# Antibody Fv mutations against a putative signal transduction protein from Planctomycetota

Target, a putative signal transduction protein from Planctomycetota (possibly a single domain): MRKSVGELVKGRKTVIAKPGDSVLALCKRLRAANVGAAPVVKDGVLVGIFTERDLLKRVVAAGKNAKTLAVSKVMTKNPVTAIPRLTVLEGLGVMREHQCRHLPLVEDGKLLGIVSQRDIIHAILAMKEEEIEDLKQTLDLLPIEPGVG

Starting Fv, with heavy and light chains each numbered sequentially: VH: EVQLQESGPSLVKPSQTLSLTCSVTGDSFRAYLISWIRKFPGNKLEYMGYIYTKKLKGYHPSLKSRISITRDTSKNQYYLQLNSVTTEDTATYYCARDYGSYWGQGTSVTVSS VL: DIVLTQSPATLSVTPGDSVSLSCRASQSVSDYLHWYQQKSHESPRLLIKYASNLRSGIPSRFSGSGSGTDFTLSINSVETEDFGMYFCQQLYDSIPTFGGGTKLEIK

Folding the sequences together gives this model.
Amino acid sequence: MRKSVGELVKGRKTVIAKPGDSVLALCKRLRAANVGAAPVVKDGVLVGIFTERDLLKRVVAAGKNAKTLAVSKVMTKNPVTAIPRLTVLEGLGVMREHQCRHLPLVEDGKLLGIVSQRDIIHAILAMKEEEIEDLKQTLDLLPIEPGVG
Amino acid sequence: EVQLQESGPSLVKPSQTLSLTCSVTGDSFRAYLISWIRKFPGNKLEYMGYIYTKKLKGYHPSLKSRISITRDTSKNQYYLQLNSVTTEDTATYYCARDYGSYWGQGTSVTVSS
Amino acid sequence: DIVLTQSPATLSVTPGDSVSLSCRASQSVSDYLHWYQQKSHESPRLLIKYASNLRSGIPSRFSGSGSGTDFTLSINSVETEDFGMYFCQQLYDSIPTFGGGTKLEIK
Repeated sequence: MRKSVGELVKGRKTVIAKPGDSVLALCKRLRAANVGAAPVVKDGVLVGIFTERDLLKRVVAAGKNAKTLAVSKVMTKNPVTAIPRLTVLEGLGVMREHQCRHLPLVEDGKLLGIVSQRDIIHAILAMKEEEIEDLKQTLDLLPIEPGVG
Repeated sequence: EVQLQESGPSLVKPSQTLSLTCSVTGDSFRAYLISWIRKFPGNKLEYMGYIYTKKLKGYHPSLKSRISITRDTSKNQYYLQLNSVTTEDTATYYCARDYGSYWGQGTSVTVSS
Repeated sequence: DIVLTQSPATLSVTPGDSVSLSCRASQSVSDYLHWYQQKSHESPRLLIKYASNLRSGIPSRFSGSGSGTDFTLSINSVETEDFGMYFCQQLYDSIPTFGGGTKLEIK
């Protein structure tokens, strides 16, 4: 069974940031939505991503004031993106190669959403659970030979 | 606006290696999915392969033994290498982004003695 | 491998006619099917994404339908600029493949 990263974001609202948003205000929005990252968009164009890792490394650990700091100062610029037709396994591969946990989805210059590593791992586990259940049903149809040790 | 431009030789001798370059402009994203596609004289299209990241790439099974697709992100260039060409490799070669959302103008390659 | 079979191979029509071009997949591709037009001396142009989504800038006389294995590209009232080759492409498999094409020509 094939599942794409685009299917994972279909119908979901995405927390989107502007470059001038304060880090603290964005963090409150991320908390309310229970997500770990927001794409940063300027004039309809994806310009960056702000993640929990950026918050840890570039704001908190750097001793900066999140209340007054603009997201553009601490975001990851030019993030790795994915097109929506990539499979969840391919998406996980991209995340592993680039050591990231979030991928903005872009097609024809348009931001479609953002997928997390958690989203992908959950989808893969669900697919594997379906495969195991299908195999169990197939095995239940096979005759069992008595006395085979 | 995204623009793609193919370049390379127009004539290659049989048994040689065909090498083509795709130059991409008009996009600031870190990684592009770039496809190589060719059109044979009979108006048939063949998807040859793609590259998305250093490790995420794929090749048409019929070409896998003799094709290589690579990239240089510092130059925003993508390369096609096709080894051991024959006259059956005569085609117009295109690079395209996102499996066909944007296409280059194409470059005509003849494989002949 | 997923094989895409396009029919007819050639379709001769008069401008103003409405036509349908068929693409059949050897196995289900869900809605992961794109349509392209290629005129003489031009690069292919993407018309329809994901079976039915008209790409921005493409005339509304073009439409797509179908899912699974059977897909149709429809042109309502063919114009002289529409003559050329039409290709379907599946994007379900890891290596996208093209159909053999349909040539739309003037009668």

All structures and outcomes here reflect a prediction model's reading of the interface, and none is a laboratory measurement.

## 1. Light Tyr32→Trp

Light Tyr32→Trp is predicted to strengthen binding and becomes the working design. The tyrosine in CDR-L1 hydrogen-bonds to target Ser4 and Glu7. Tryptophan gives up those bonds but still packs against Ser4 and also reaches target Arg85. Its broader ring probably offers a surface worth more than the lost polar contacts.

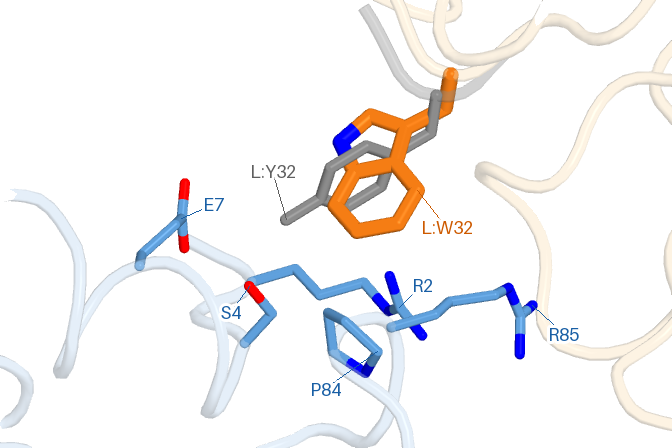
Light Tyr32→Trp near target Ser4, Glu7 and Arg85, with the old side chain gray, the new one orange and target residues blue. Here and below, any dashes link polar atoms that lie close in one sampled model; a bond that most other predictions lack is treated as absent in the text.

## 2. Light Tyr50→Phe

Light Tyr50→Phe underperforms severely in silico and is discarded. This CDR-L2 tyrosine packs against target Glu107 and hydrogen-bonds to it, whereas the mutant cannot be placed reliably on the target. Only a hydroxyl is removed, which suggests that its bond to the carboxylate is an anchor.

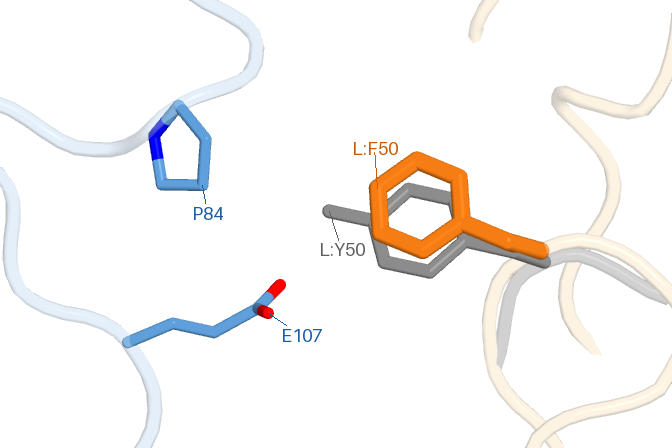
Light Tyr50→Phe near target Pro84 and Glu107.

## 3. Heavy Arg30→Pro + Ala31→Leu + Tyr32→Asn + Lys54→Glu

The calculation favors heavy Arg30→Pro + Ala31→Leu + Tyr32→Asn + Lys54→Glu, and all four are carried forward. In CDR-H1, Pro30 lies against target Pro79 and Val80, where arginine met Asn78 and Val80. Heavy Leu31 reaches target Val80 and His98, while alanine had no stable contact. Heavy position 32 remains unengaged, and heavy position 54 loses its backbone hydrogen bond to target Glu97. Added nonpolar packing around Val80 may explain the gain, but no mutation is isolated.

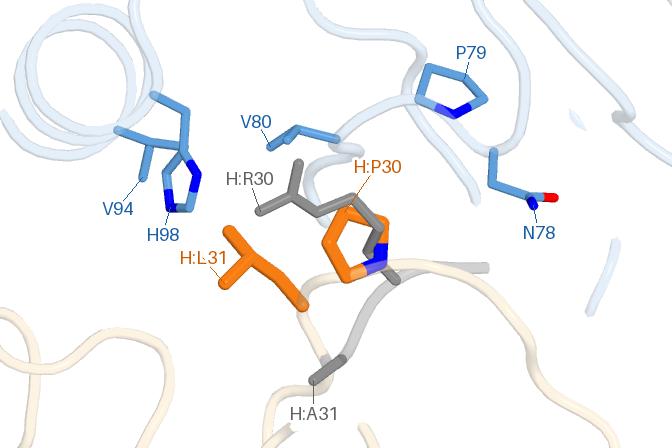
Heavy Arg30→Pro and Ala31→Leu near target Asn78, Pro79, Val80 and His98.

## 4. Heavy Leu31→Thr + Leu33→Val

Heavy Leu31→Thr + Leu33→Val leaves predicted binding essentially unchanged and is not adopted. Threonine only grazes target Val80 and Thr81, giving up leucine's packing on Val80 and His98. Heavy Val33 settles against target Ile83, which its predecessor only brushed. The loss and gain may cancel.

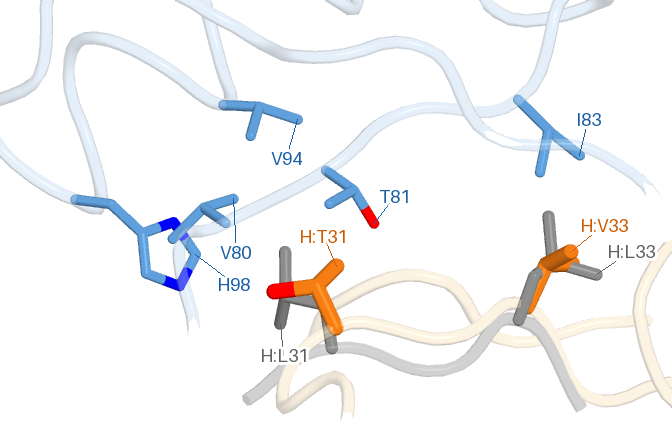
Heavy Leu31→Thr and Leu33→Val near target Val80, Thr81, Ile83 and His98.

## 5. Heavy Ser28→Ile + Tyr99→Arg + Tyr102→Phe + light Ser94→Asn

Heavy Ser28→Ile + Tyr99→Arg + Tyr102→Phe + light Ser94→Asn is far inferior by the score and is dropped. No dependable complex emerges. In the working design, heavy Ser28 hydrogen-bonds to target Asn78, and heavy Tyr99 in CDR-H3 packs against target Ile83 and Arg85, hydrogen-bonding to the latter. The other two positions make only marginal contact. Placing a positive charge beside Arg85 is a plausible cause, though it is not tested alone.

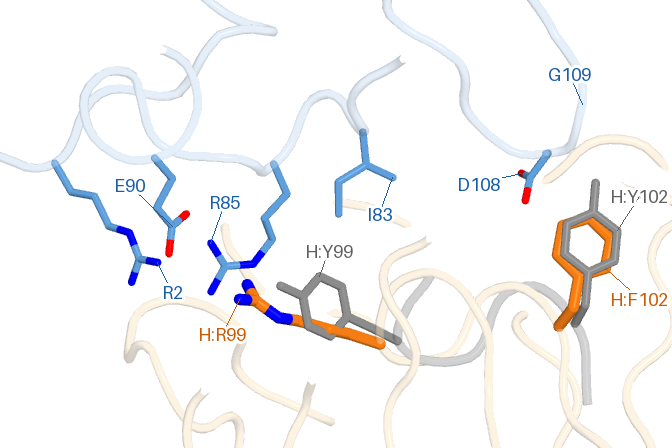
Heavy Tyr99→Arg and Tyr102→Phe near target Ile83, Arg85, Asp108 and Gly109.

## 6. Heavy Leu33→Val + Ser101→Gly

Heavy Leu33→Val + Ser101→Gly outperforms the working design in silico and replaces it. Valine again packs against target Ile83, while glycine gives up serine's faint contact with target Asp108. Heavy Leu31, retained this time, shifts from target His98 to Val94. The compact, branched valine may suit Ile83, but it also appears in the neutral mutant 4, so its own contribution is uncertain.

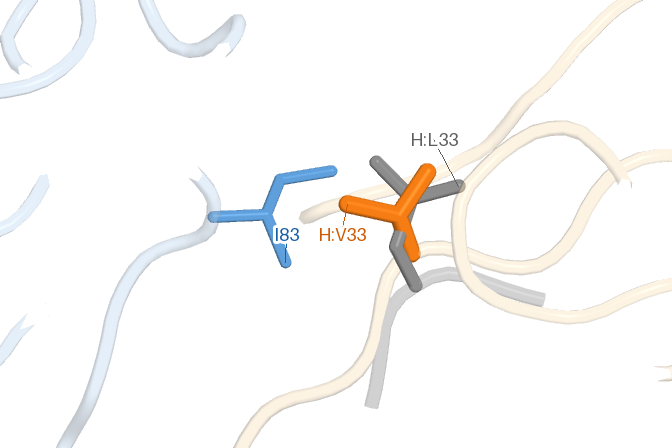
Heavy Leu33→Val beside target Ile83.

## 7. Heavy Leu31→Phe + Leu56→Met

Heavy Leu31→Phe + Leu56→Met is predicted to bind worse and is set aside. Phenylalanine keeps the contacts with target Val80 and Val94 and adds His98. Methionine, in CDR-H2, keeps target Glu90 and adds Val94. However, heavy Phe29 and Pro30 lose their packing along target Pro79 to Thr81, so the added reach may come at the cost of displacing CDR-H1.

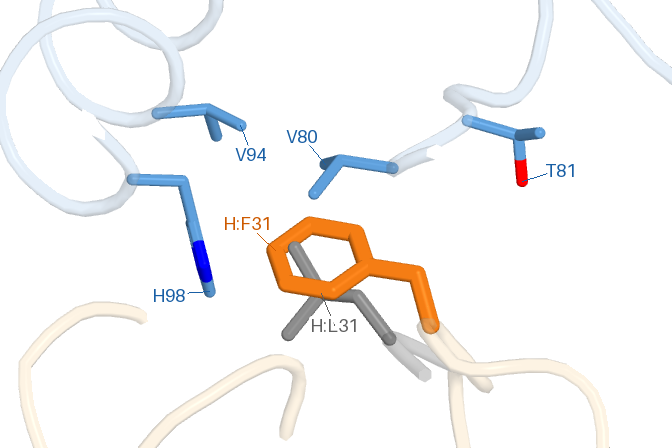
Heavy Leu31→Phe near target Val80, Val94 and His98.

## 8. Heavy Leu31→Thr + Tyr52→Ile + Tyr102→Pro

The calculation disfavors heavy Leu31→Thr + Tyr52→Ile + Tyr102→Pro, and the working design stands. Threonine loses the packing on target Val80 and Val94. Isoleucine contacts target Leu86 and Glu90, but cannot replace the hydrogen bond from heavy Tyr52 to the target Thr81 backbone. Proline forfeits only light contact with target Asp108 and Gly109. The losses apparently outweigh a new salt bridge between heavy Arg71 and target Glu97.

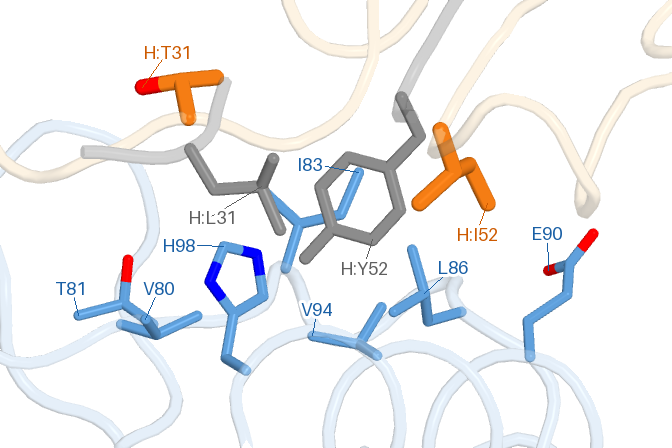
Heavy Tyr52→Ile and Leu31→Thr near target Val80, Thr81, Leu86, Glu90 and Val94.

## 9. Heavy Thr53→Lys

Heavy Thr53→Lys is predicted to weaken binding sharply and is not kept. The CDR-H2 threonine packs against target Glu97, a helix residue, and hydrogen-bonds to it. Despite its complementary charge, lysine forms no salt bridge there and merely skims target Val80 and His98. Heavy Phe29 and Pro30 also lose packing. The site appears to need a short polar group more than a long cation.

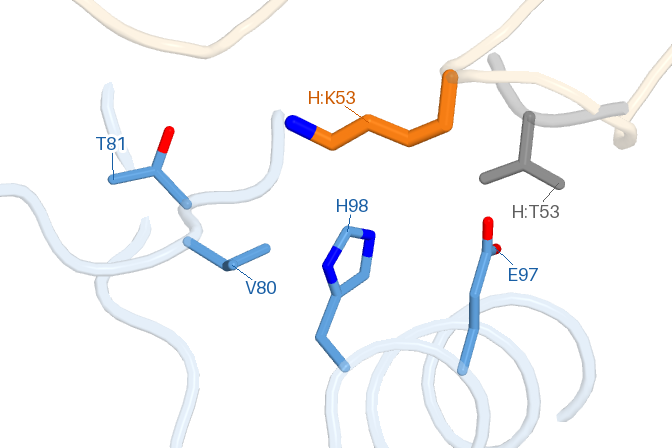
Heavy Thr53→Lys near target Val80, Glu97 and His98.

## 10. Heavy Tyr52→His + Asp98→Glu

Heavy Tyr52→His + Asp98→Glu is superior by the score and becomes the working design. Unlike isoleucine, histidine preserves the hydrogen bond to the target Thr81 backbone. It still packs against target Leu86 and trades Val94 for Ala82. Heavy Leu31 and Asn32 also gain hydrogen bonds to Thr81, perhaps because the smaller ring leaves room.

In CDR-H3, aspartate hardly reached target Ile83. The longer glutamate packs against Ile83 and target Glu107 and hydrogen-bonds to the target Asp108 backbone, although it sits close to that residue's negative charge. Either mutation could drive the gain.

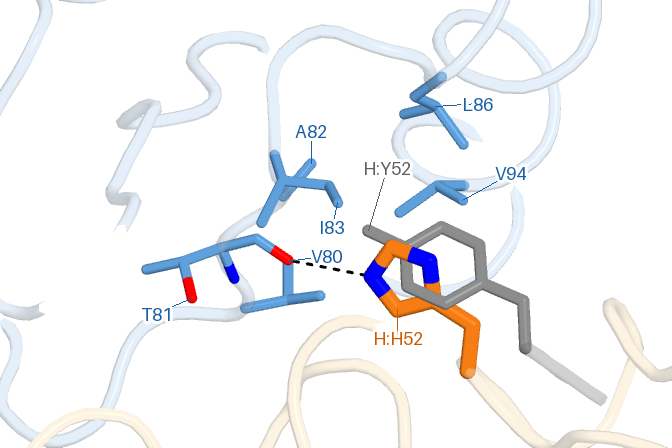
Heavy Tyr52→His near target Thr81, Ala82, Leu86 and Val94.

## 11. Heavy Phe29→Leu + Gly101→Ser + light Asn53→Thr

Heavy Phe29→Leu + Gly101→Ser + light Asn53→Thr performs on a par with the working design in silico and is not adopted. Leucine abandons phenylalanine's packing on target Leu46, Thr81 and Val106, but heavy Pro30 moves onto Leu46 and Thr81, and heavy Ser28 bonds to the Leu46 backbone. Heavy Ser101 adds a hydrogen bond to target Asp108, while light position 53 stays out of contact. These new contacts seem to compensate for the missing ring.

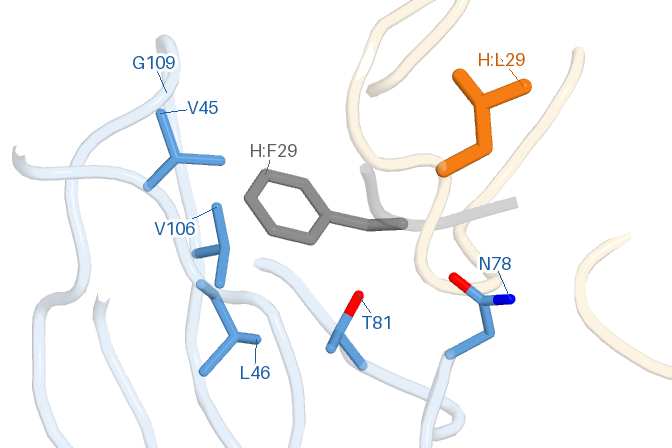
Heavy Phe29→Leu near target Leu46, Thr81 and Val106.

## 12. Heavy Ser28→Asp + Phe29→Leu + Tyr99→Trp

With heavy Ser28→Asp + Phe29→Leu + Tyr99→Trp, predicted binding is much weaker, and the mutant is discarded. Leucine again vacates the target Leu46 patch. This time heavy position 28, where serine lay loosely beside Leu46, makes no compensating bond and only grazes target Asn78. Tryptophan retains packing on target Ile83 and Arg85 but loses the hydrogen bond to Arg85. Since mutant 11 tolerates the leucine, the aspartate or tryptophan is the likelier cause.

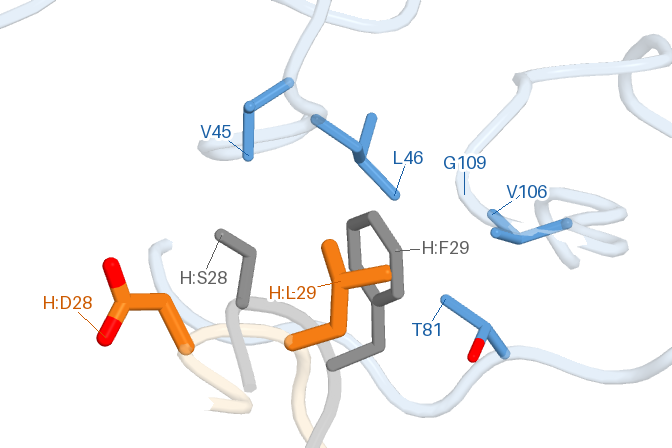
Heavy Phe29→Leu and Ser28→Asp near target Val45, Leu46, Thr81 and Val106.

## 13. Heavy Phe29→Leu + light Asp31→Ser + Pro96→Ala

Heavy Phe29→Leu + light Asp31→Ser + Pro96→Ala is predicted to bind better and is carried forward. None of the new side chains makes a stable target contact, and light position 96 loses a slight touch on target Arg85. The gains lie in CDR-H1: heavy Ser28 bonds to the target Leu46 backbone, heavy Pro30 packs against target Thr81, and heavy Leu31 forms a backbone hydrogen bond with target Pro79.

The loop may seat better without phenylalanine, but mutant 11 shows that this mutation does not ensure a gain, and the contacts leave the light mutations' role unexplained. Heavy Tyr99 also loses its hydrogen bond to target Arg85, so that bond appears dispensable.

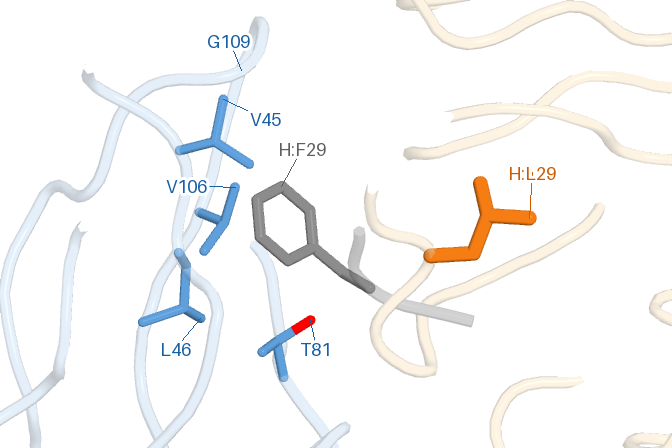
Heavy Phe29→Leu near target Leu46, Thr81 and Val106.

## 14. Heavy Leu56→Lys + Tyr102→Phe + light Leu91→Gln + Tyr92→Asn

Heavy Leu56→Lys + Tyr102→Phe + light Leu91→Gln + Tyr92→Asn is strongly disfavored by the calculation and is dropped. Lysine adds a salt bridge to the existing packing on target Glu90, while phenylalanine loses the hydrogen bond to the target Gly109 backbone. In CDR-L3, Gln91 keeps leucine's contacts with target Arg85, but Asn92 loses the packing on target Arg2 and a backbone bond to Arg85. Heavy Tyr99 loses packing on Arg85, as do light Trp32 and Tyr50 on target Pro84. This loosening around the target loop probably outweighs the salt bridge.

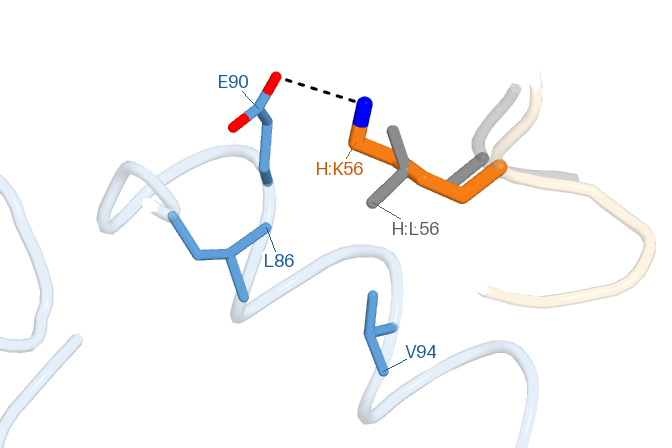
Heavy Leu56→Lys near target Leu86, Glu90 and Val94.

## Final design and target preferences

Mutant 13 is the best design overall, accumulating the mutations of mutants 1, 3, 6 and 10 with its own. It is predicted to bind far better than the starting Fv, with a confidently modelled interface.

Final sequence: VH: EVQLQESGPSLVKPSQTLSLTCSVTGDSLPLNVISWIRKFPGNKLEYMGYIHTEKLKGYHPSLKSRISITRDTSKNQYYLQLNSVTTEDTATYYCAREYGGYWGQGTSVTVSS VL: DIVLTQSPATLSVTPGDSVSLSCRASQSVSSWLHWYQQKSHESPRLLIKYASNLRSGIPSRFSGSGSGTDFTLSINSVETEDFGMYFCQQLYDSIATFGGGTKLEIK

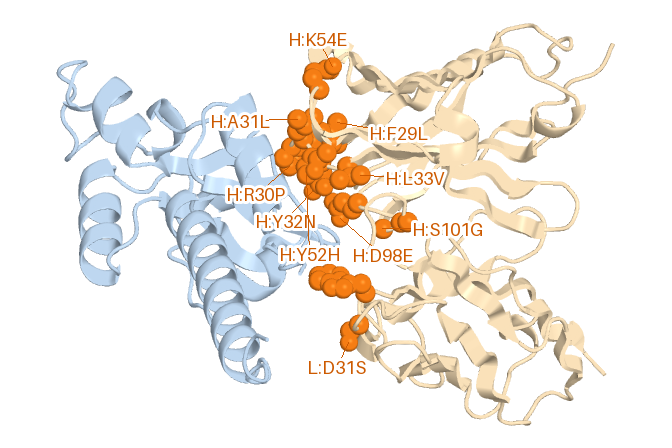
The final complex, with the target pale blue, the binder pale orange and side chains that differ from the start as orange spheres.

The predictions favor a binder that follows the target loop from Pro79 to Leu86. Heavy Leu31 covers target Val80, while heavy Asn32 and a hydrogen-bonding ring at heavy 52 engage target Thr81. Heavy Glu98 and Tyr99 meet target Ile83, and heavy Tyr99, light Trp32 and the light Leu91–Tyr92 pair surround target Arg85.

Acidic residues flank this loop, and the clearest single-mutation evidence points to hydroxyl partners for them: heavy Thr53 for target Glu97 and light Tyr50 for target Glu107. Light Lys49 and Arg55 add salt bridges to target Asp108.

The predictions argue against removing the light Tyr50 hydroxyl or putting lysine at heavy 53. More tentatively, because these changes occur only in combinations, they disfavor a bulky ring at heavy 31, a purely aliphatic residue at heavy 52, and replacing heavy Ser28, heavy Tyr99 or light Tyr92. An added salt bridge or contact does not appear to pay when packing along the central loop is lost.